# Fitting a helical minibinder to an acidic surface

A surface crowded with carboxylates poses a problem of exchange: each charged group that a binder covers gives up water and needs a well-placed partner in return. The site considered here, on a DUF4259 domain-containing protein from Solirubrobacter, mixed aspartates and glutamates with an exposed tyrosine and a few aliphatic side chains. All structures and changes in binding described below were computed, and none was checked by experiment.

The target sequence, possibly a single domain of the protein, was: MGAWGEGVLENDAALDWLGELEEQPQIQTVTFALSDAAGTDDYLAASAGCEALVAAELVAYALGRPPSEPEERLATLADELAGLREHANLAVRAVAIVADADHSELTDLWTEDGPNADWDAVLADLRSRLG

The starting 93-residue minibinder was: SLSLVEQARAKLREMREALRELRRLKAAGASAAELEATPAYRRFRRAFRQGFRAARAIRDGEGGGSYAERERDYEELSRRLFELRAAQREVMQ

Binder helix 3 presented Arg45, Arg46, Arg49 and Arg53 to a helical stretch of the target and its adjoining loop, from Glu105 to Glu112. Binder Phe48, Phe52 and Arg56 met the target loop around Tyr43. On binder helix 4, Phe82 lay against target Asp42, while Arg85 and Arg89 reached target Asp102 in another loop. Each candidate was built from the current lead, the best design up to that point, and compared with it.

## The contact faces of helices 3 and 4

The first candidate, R45E/R49A, was predicted to bind more weakly than the starting design. Binder Arg45 had formed a salt bridge with target Asp108 and a hydrogen bond with Thr111, while binder Arg49 had bridged to Asp108 and Glu112 and lain against Tyr43, Glu105 and Leu109. The candidate could not be placed reliably on the target. Removing both cations and adding a carboxylate probably turned attraction into repulsion.

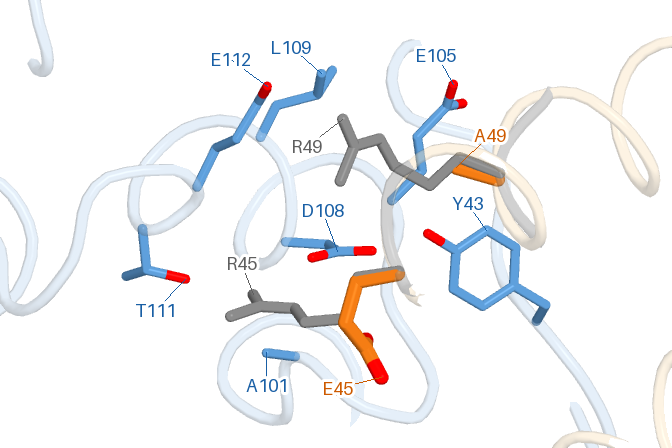
R49A and R45E are laid onto the earlier pose near target Asp108, Thr111 and Glu112, with old side chains gray, new ones orange and target residues blue. Throughout, dashed lines are the polar contacts of just the one model drawn; a bond that most other predictions lack is treated as absent in the text.

With F48E/F82H, predicted affinity also fell. Binder Phe48 had rested on target Tyr43, and binder Phe82 on target Asp42. No dependable pose emerged. Exchanging an aromatic contact for another negative charge was a plausible liability, though the histidine may have contributed too.

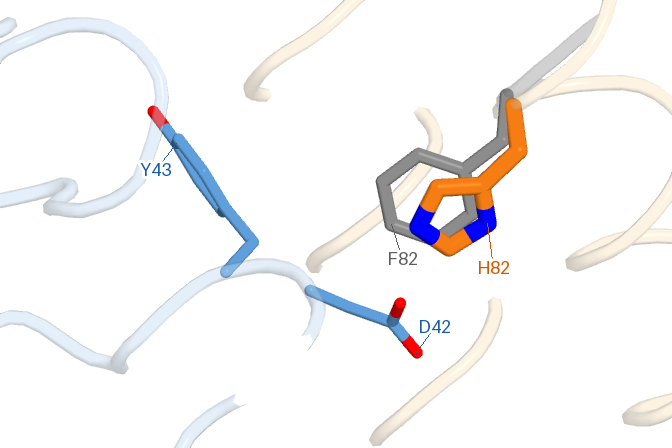
F82H is overlaid on the earlier pose beside target Asp42 and Tyr43.

Q88K/R89I was predicted to be beneficial and became the current lead. Binder Gln88 had made no lasting contact, but Lys88 formed a salt bridge with target Asp102. Binder Ile89 gave up the arginine's bridge to that aspartate while still packing against it, and binder Arg85 gained a hydrogen bond to the backbone of target Asp42. The charge pair had thus moved one position along helix 4. This division of labor between lysine and isoleucine may have fitted the loop better, although neither swap was tested alone.

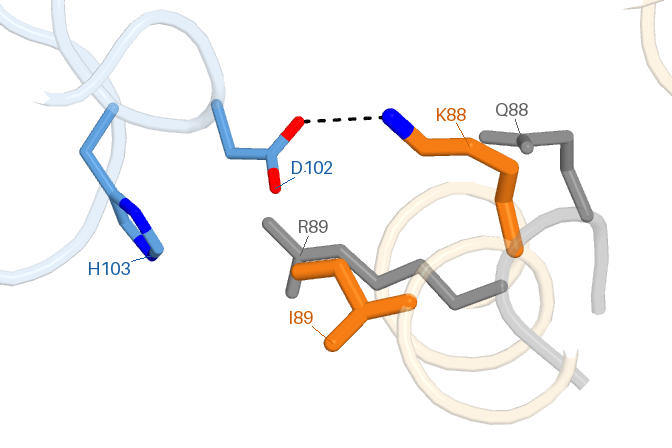
R89I and Q88K appear with target Asp102 and His103.

R45H/R85Y scored far below the new lead in the prediction. Binder Arg45 had been hydrogen bonding to the backbone of target Asp108 and Thr111 as well as engaging their side chains, and binder Arg85 had linked the backbones of target Asp42 and Asp102. The candidate's placement was uncertain. Histidine and tyrosine can donate hydrogen bonds, but presumably could not reproduce the reach, charge and multiple donors of arginine.

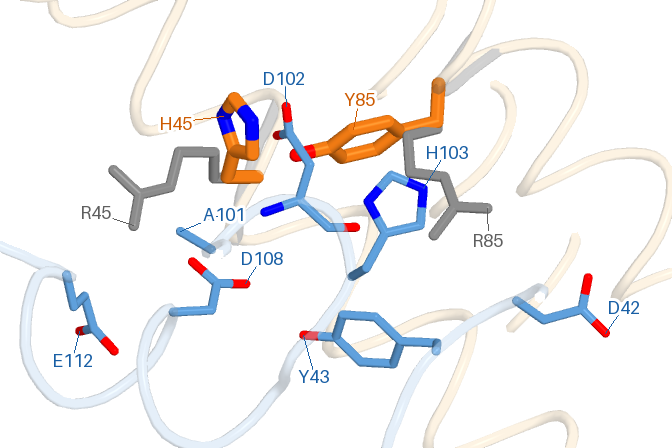
R85Y and R45H are superimposed on the earlier pose near target Asp42, Asp102 and Asp108.

Predicted binding was greatly reduced for F48Y/K88F. The first swap added a hydroxyl to the binder ring that touched target Tyr43, and the second removed the amine paired with target Asp102. Without a trustworthy model of the complex, the loss could not be apportioned, but a phenyl ring was an unlikely substitute for a salt bridge.

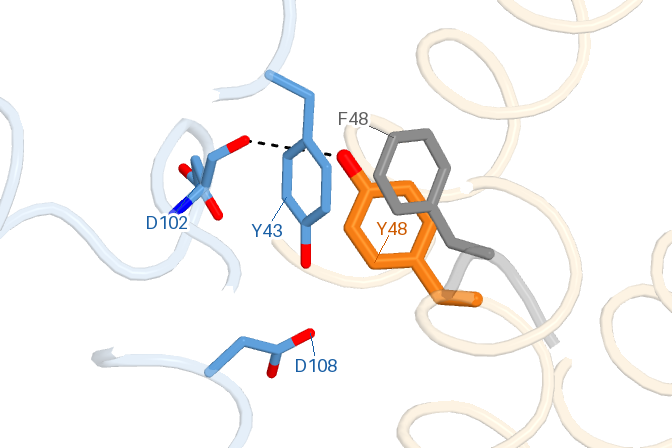
F48Y is shown with target Tyr43, Asp102 and Asp108.

The R85K/I89A candidate was predicted to bind less tightly. Binder Lys85 kept the hydrogen bond to the backbone of target Asp102 and packed there, but lost the link to Asp42. Binder Ala89 no longer held contact with Asp102, and the salt bridge from binder Lys88 disappeared as well. Binder Arg49 picked up packing against target Tyr43, evidently too little to compensate. Net charge was unchanged, which suggested that the shape of these side chains mattered too.

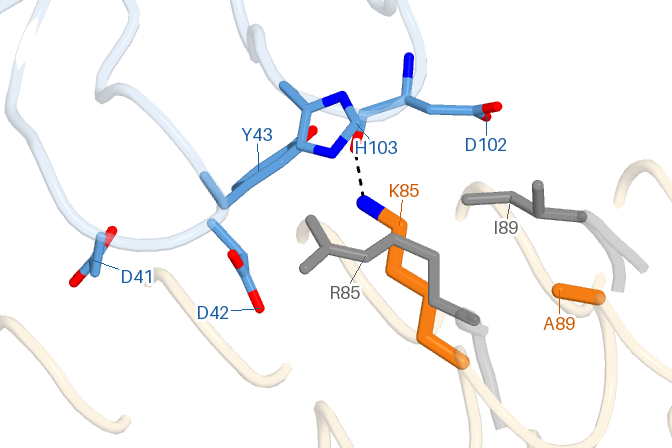
R85K and I89A are drawn near target Asp42, Asp102 and His103.

## Around target Asp108 and the Asp42 and Asp102 loops

R45D/F52L was predicted to be strongly deleterious. It put a short, acidic side chain where binder Arg45 had engaged target Asp108 and Thr111, and replaced the ring of binder Phe52, which had lain on target Tyr43. No convincing binding mode was found. Charge repulsion and poorer aromatic packing were both possible causes.

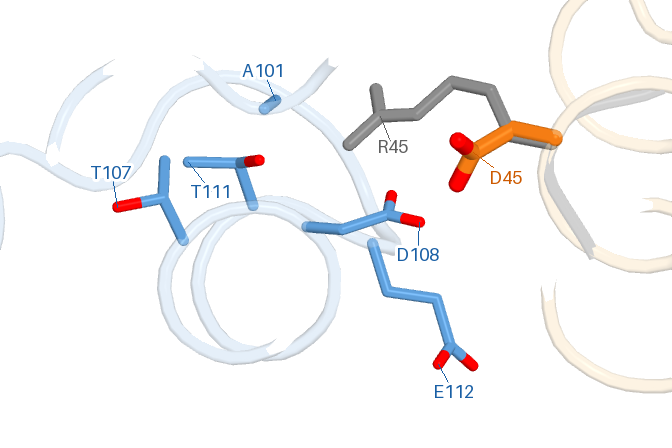
R45D is laid onto the earlier pose near target Asp108, Thr111 and Glu112.

For R49N/I89V, predicted affinity fell steeply. Binder Arg49 had paired with target Asp108 and Glu112 while packing on Leu109, a combination suited to a long aliphatic stem with a charged tip. Asparagine offered neither feature, and valine trimmed the binder side chain that touched target Asp102. The resulting pose was too uncertain to interpret.

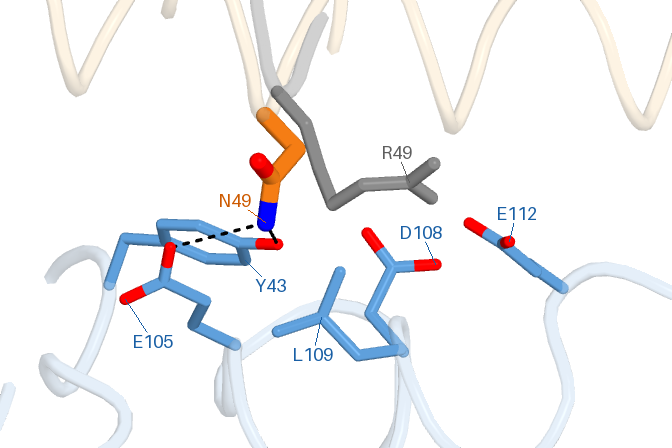
R49N appears among target Tyr43, Glu105, Asp108, Leu109 and Glu112.

R49S/I89Y likewise scored far below the current lead, again with no reliable predicted pose. Serine was too short to be expected to span target Asp108 and Glu112, while tyrosine introduced a bulky ring at the binder position facing Asp102. Predicted binding had now declined with both a smaller and a larger residue at binder position 89, pointing to the shared loss of Arg49 as the likelier cause.

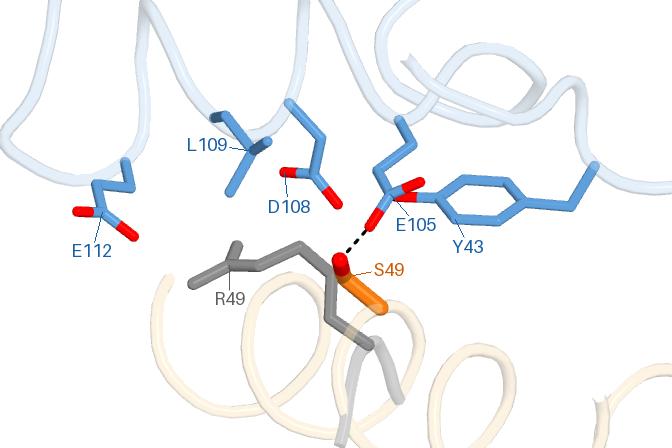
R49S is shown with target Asp108, Leu109, Glu112 and their neighbors.

The combination R45D/K88R was predicted to bind much more weakly. Arginine preserved the positive charge that binder Lys88 had offered target Asp102, whereas aspartate reversed the charge facing target Asp108. That made R45D the stronger suspect, although the complex could not be modelled with confidence and K88R was never examined separately.

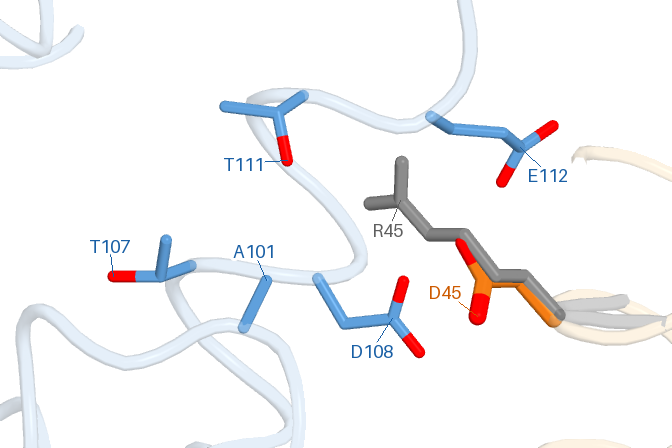
R45D is overlaid on the earlier pose beside target Thr107, Asp108 and Thr111.

A large drop in predicted affinity followed R53A/R85L. Binder Arg53 had formed a salt bridge with target Glu105, and binder Arg85 had hydrogen bonded to the backbones of target Asp42 and Asp102. The candidate lacked a credible pose. Neither hydrocarbon side chain could donate a hydrogen bond, so these target groups would probably have been left without partners.

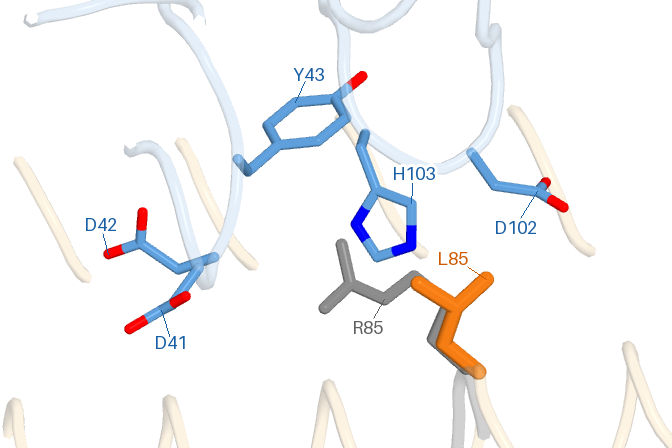
R85L is drawn near target Asp42, Asp102 and His103.

L81M/F82V was predicted to bind far more tightly and was carried forward as the current lead. Neither leucine nor methionine at binder position 81 held a steady target contact, and Val82 packed on target Asp42 as the phenylalanine had. The new interactions lay elsewhere: binder Phe52 now touched Asp42, binder Tyr74 hydrogen bonded to it, and binder Arg85 packed against target His103. The smaller valine may have let the Asp42 loop settle closer, though an indirect effect of the methionine could not be excluded.

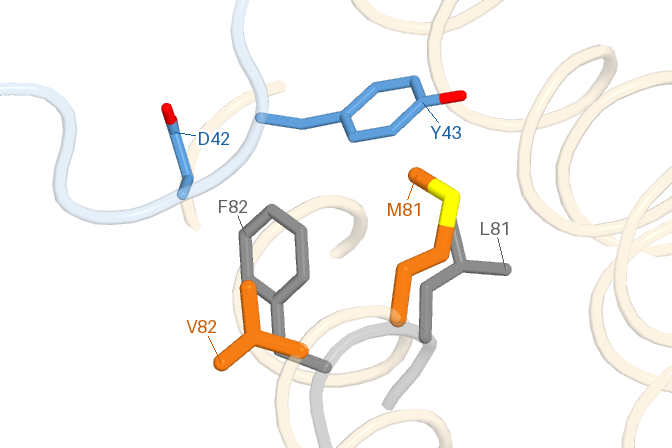
F82V and L81M appear with target Asp42 and Tyr43.

R46N/K88N sharply reduced predicted binding relative to this lead. Binder Arg46 had formed a salt bridge with target Glu112, which Asn46 only grazed, and binder Asn88 lost the pairing with target Asp102. Binder Arg45 also lost its hydrogen bond to the backbone of target Thr111. Short, neutral amides apparently could not stand in for long cations at these two ends of the interface.

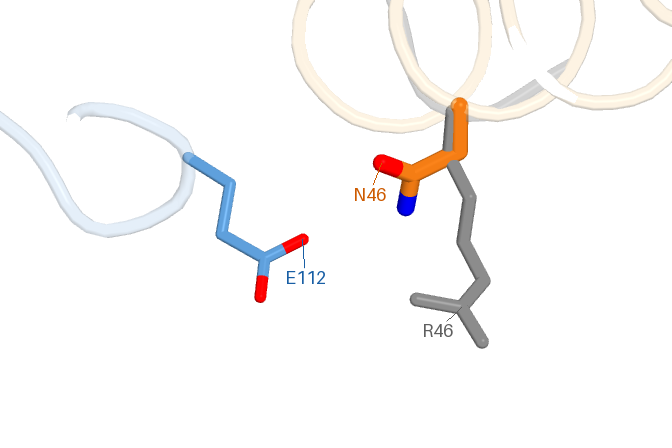
R46N is shown beside target Glu112.

R45V/I89M was predicted to be highly deleterious too. Binder Met89 still packed on target Asp102, as isoleucine had, but binder Val45 scarcely reached target Asp108 and kept none of the arginine's bonds to it or to Thr111. The contacts therefore implicated position 45. Since valine is uncharged, repulsion alone could not account for the poor results at this position; the arginine's own interactions seemed to matter.

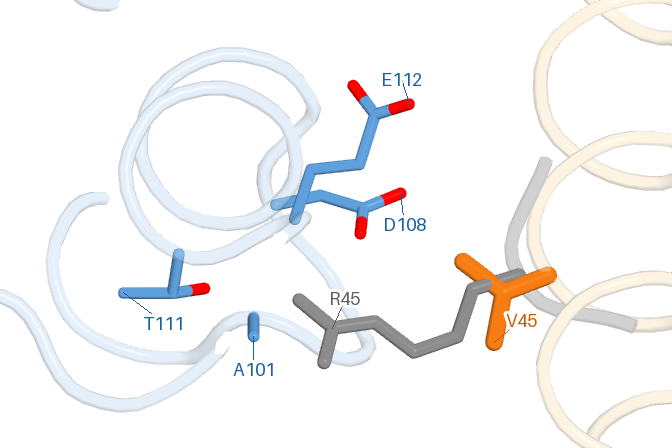
R45V is drawn with target Ala101, Asp108, Thr111 and Glu112.

## The Glu105 side and the surrounding binder surface

Predicted binding was essentially unchanged by D60E/S78T. Both swaps were conservative, and neither binder position, on helices 3 and 4 respectively, made a persistent target contact before or after. The hydrogen bond from binder Tyr74 to target Asp42 disappeared, suggesting that it had contributed little to the earlier gain. The current lead was retained.

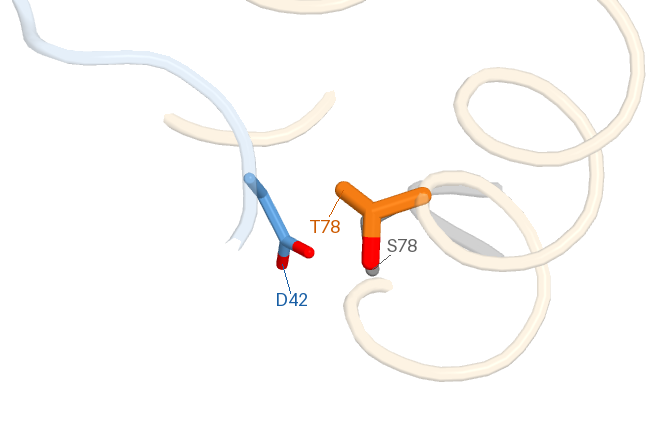
S78T appears near target Asp42.

With R53Q/R56E, predicted affinity fell. Binder Gln53 kept a hydrogen bond to target Glu105 in place of the salt bridge. Binder Arg56 had also bridged to Glu105, besides bonding to the backbone of target Tyr43 and packing on target Ala45, and Glu56 maintained none of this. Binder Arg85 gained a hydrogen bond to the backbone of target Asp41, while binder Tyr74 lost its bond to Asp42. Leaving Glu105 without its cationic partners was a likely cost.

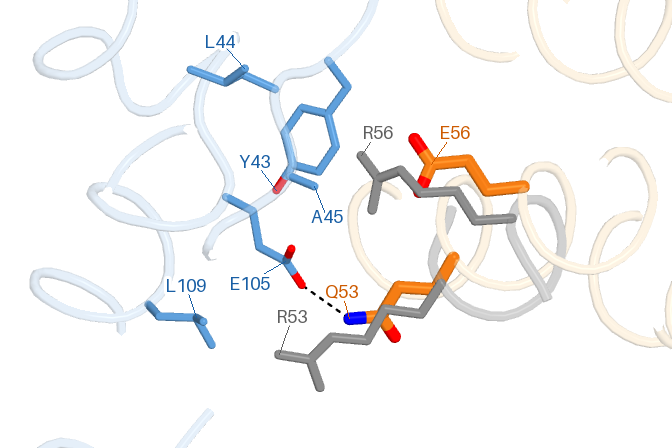
R56E and R53Q are shown with target Tyr43, Ala45 and Glu105.

E14Q/D60E was predicted to be neutral and was not adopted. Binder position 14, on helix 1, and position 60 had no steady contact with the target in either form. Binder Arg85 again reached the backbone of target Asp41. Removing a negative charge away from the interface brought no evident benefit.

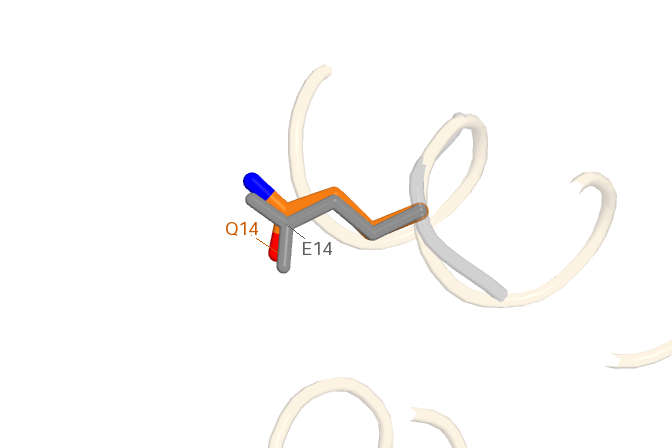
E14Q is shown with no target residue close enough to be drawn.

Q50E/R59K scored about level with the current lead in the prediction, and the lead stayed in place. Both binder positions lay on helix 3 without engaging the target, before or after the swaps. The bond from binder Arg85 to the backbone of target Asp41 appeared here too. Even an added carboxylate was tolerated, presumably because it did not face the target's acids.

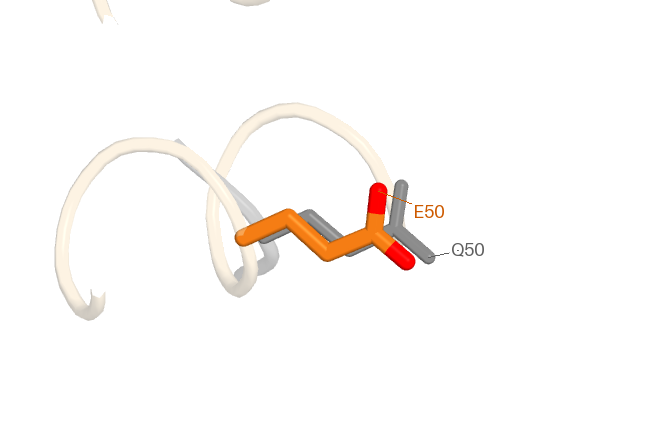
Q50E is shown without any target residue in drawing range.

## The interface as a whole

The best design overall combined Q88K/R89I with L81M/F82V. It had a confidently modelled interface and was predicted to bind far more tightly than the starting design.

Its sequence was: SLSLVEQARAKLREMREALRELRRLKAAGASAAELEATPAYRRFRRAFRQGFRAARAIRDGEGGGSYAERERDYEELSRRMVELRAAKIEVMQ

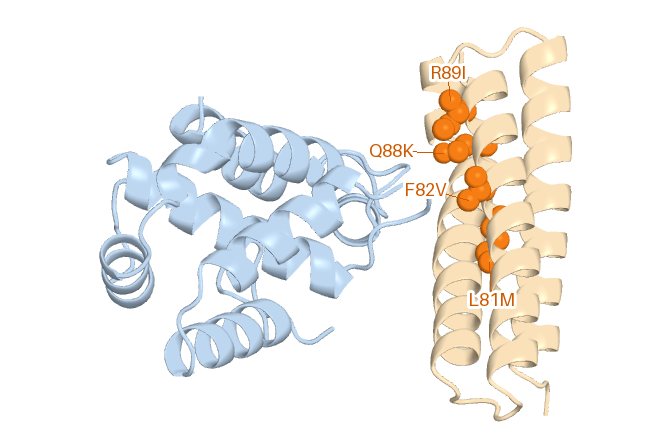
The final complex is shown with the target pale blue, the binder pale orange and side chains that differ from the start as orange spheres.

The predictions favored long, positively charged side chains placed directly opposite the target's carboxylates. On binder helix 3, these were Arg45 for target Asp108 and Thr111, Arg46 for Glu112, Arg49 for Asp108, Glu112 and Leu109, and Arg53 and Arg56 for Glu105. Binder Phe48 and Phe52 supplied aromatic packing against target Tyr43. On helix 4, the favored arrangement had Arg85 linking the backbones of target Asp42 and Asp102, Lys88 pairing with Asp102, Ile89 packing beside it, and a compact Val82 against Asp42, accompanied by Met81.

The predictions argued against acidic, short or uncharged replacements for the interface cations, especially at binder positions 45, 49 and 85, and even lysine at 85 belonged to a candidate with weaker computed binding. Because swaps came in pairs, these preferences remained inferences. Modest changes away from the contact face made little predicted difference, so where a charge sat appeared to count for more than the binder's total charge.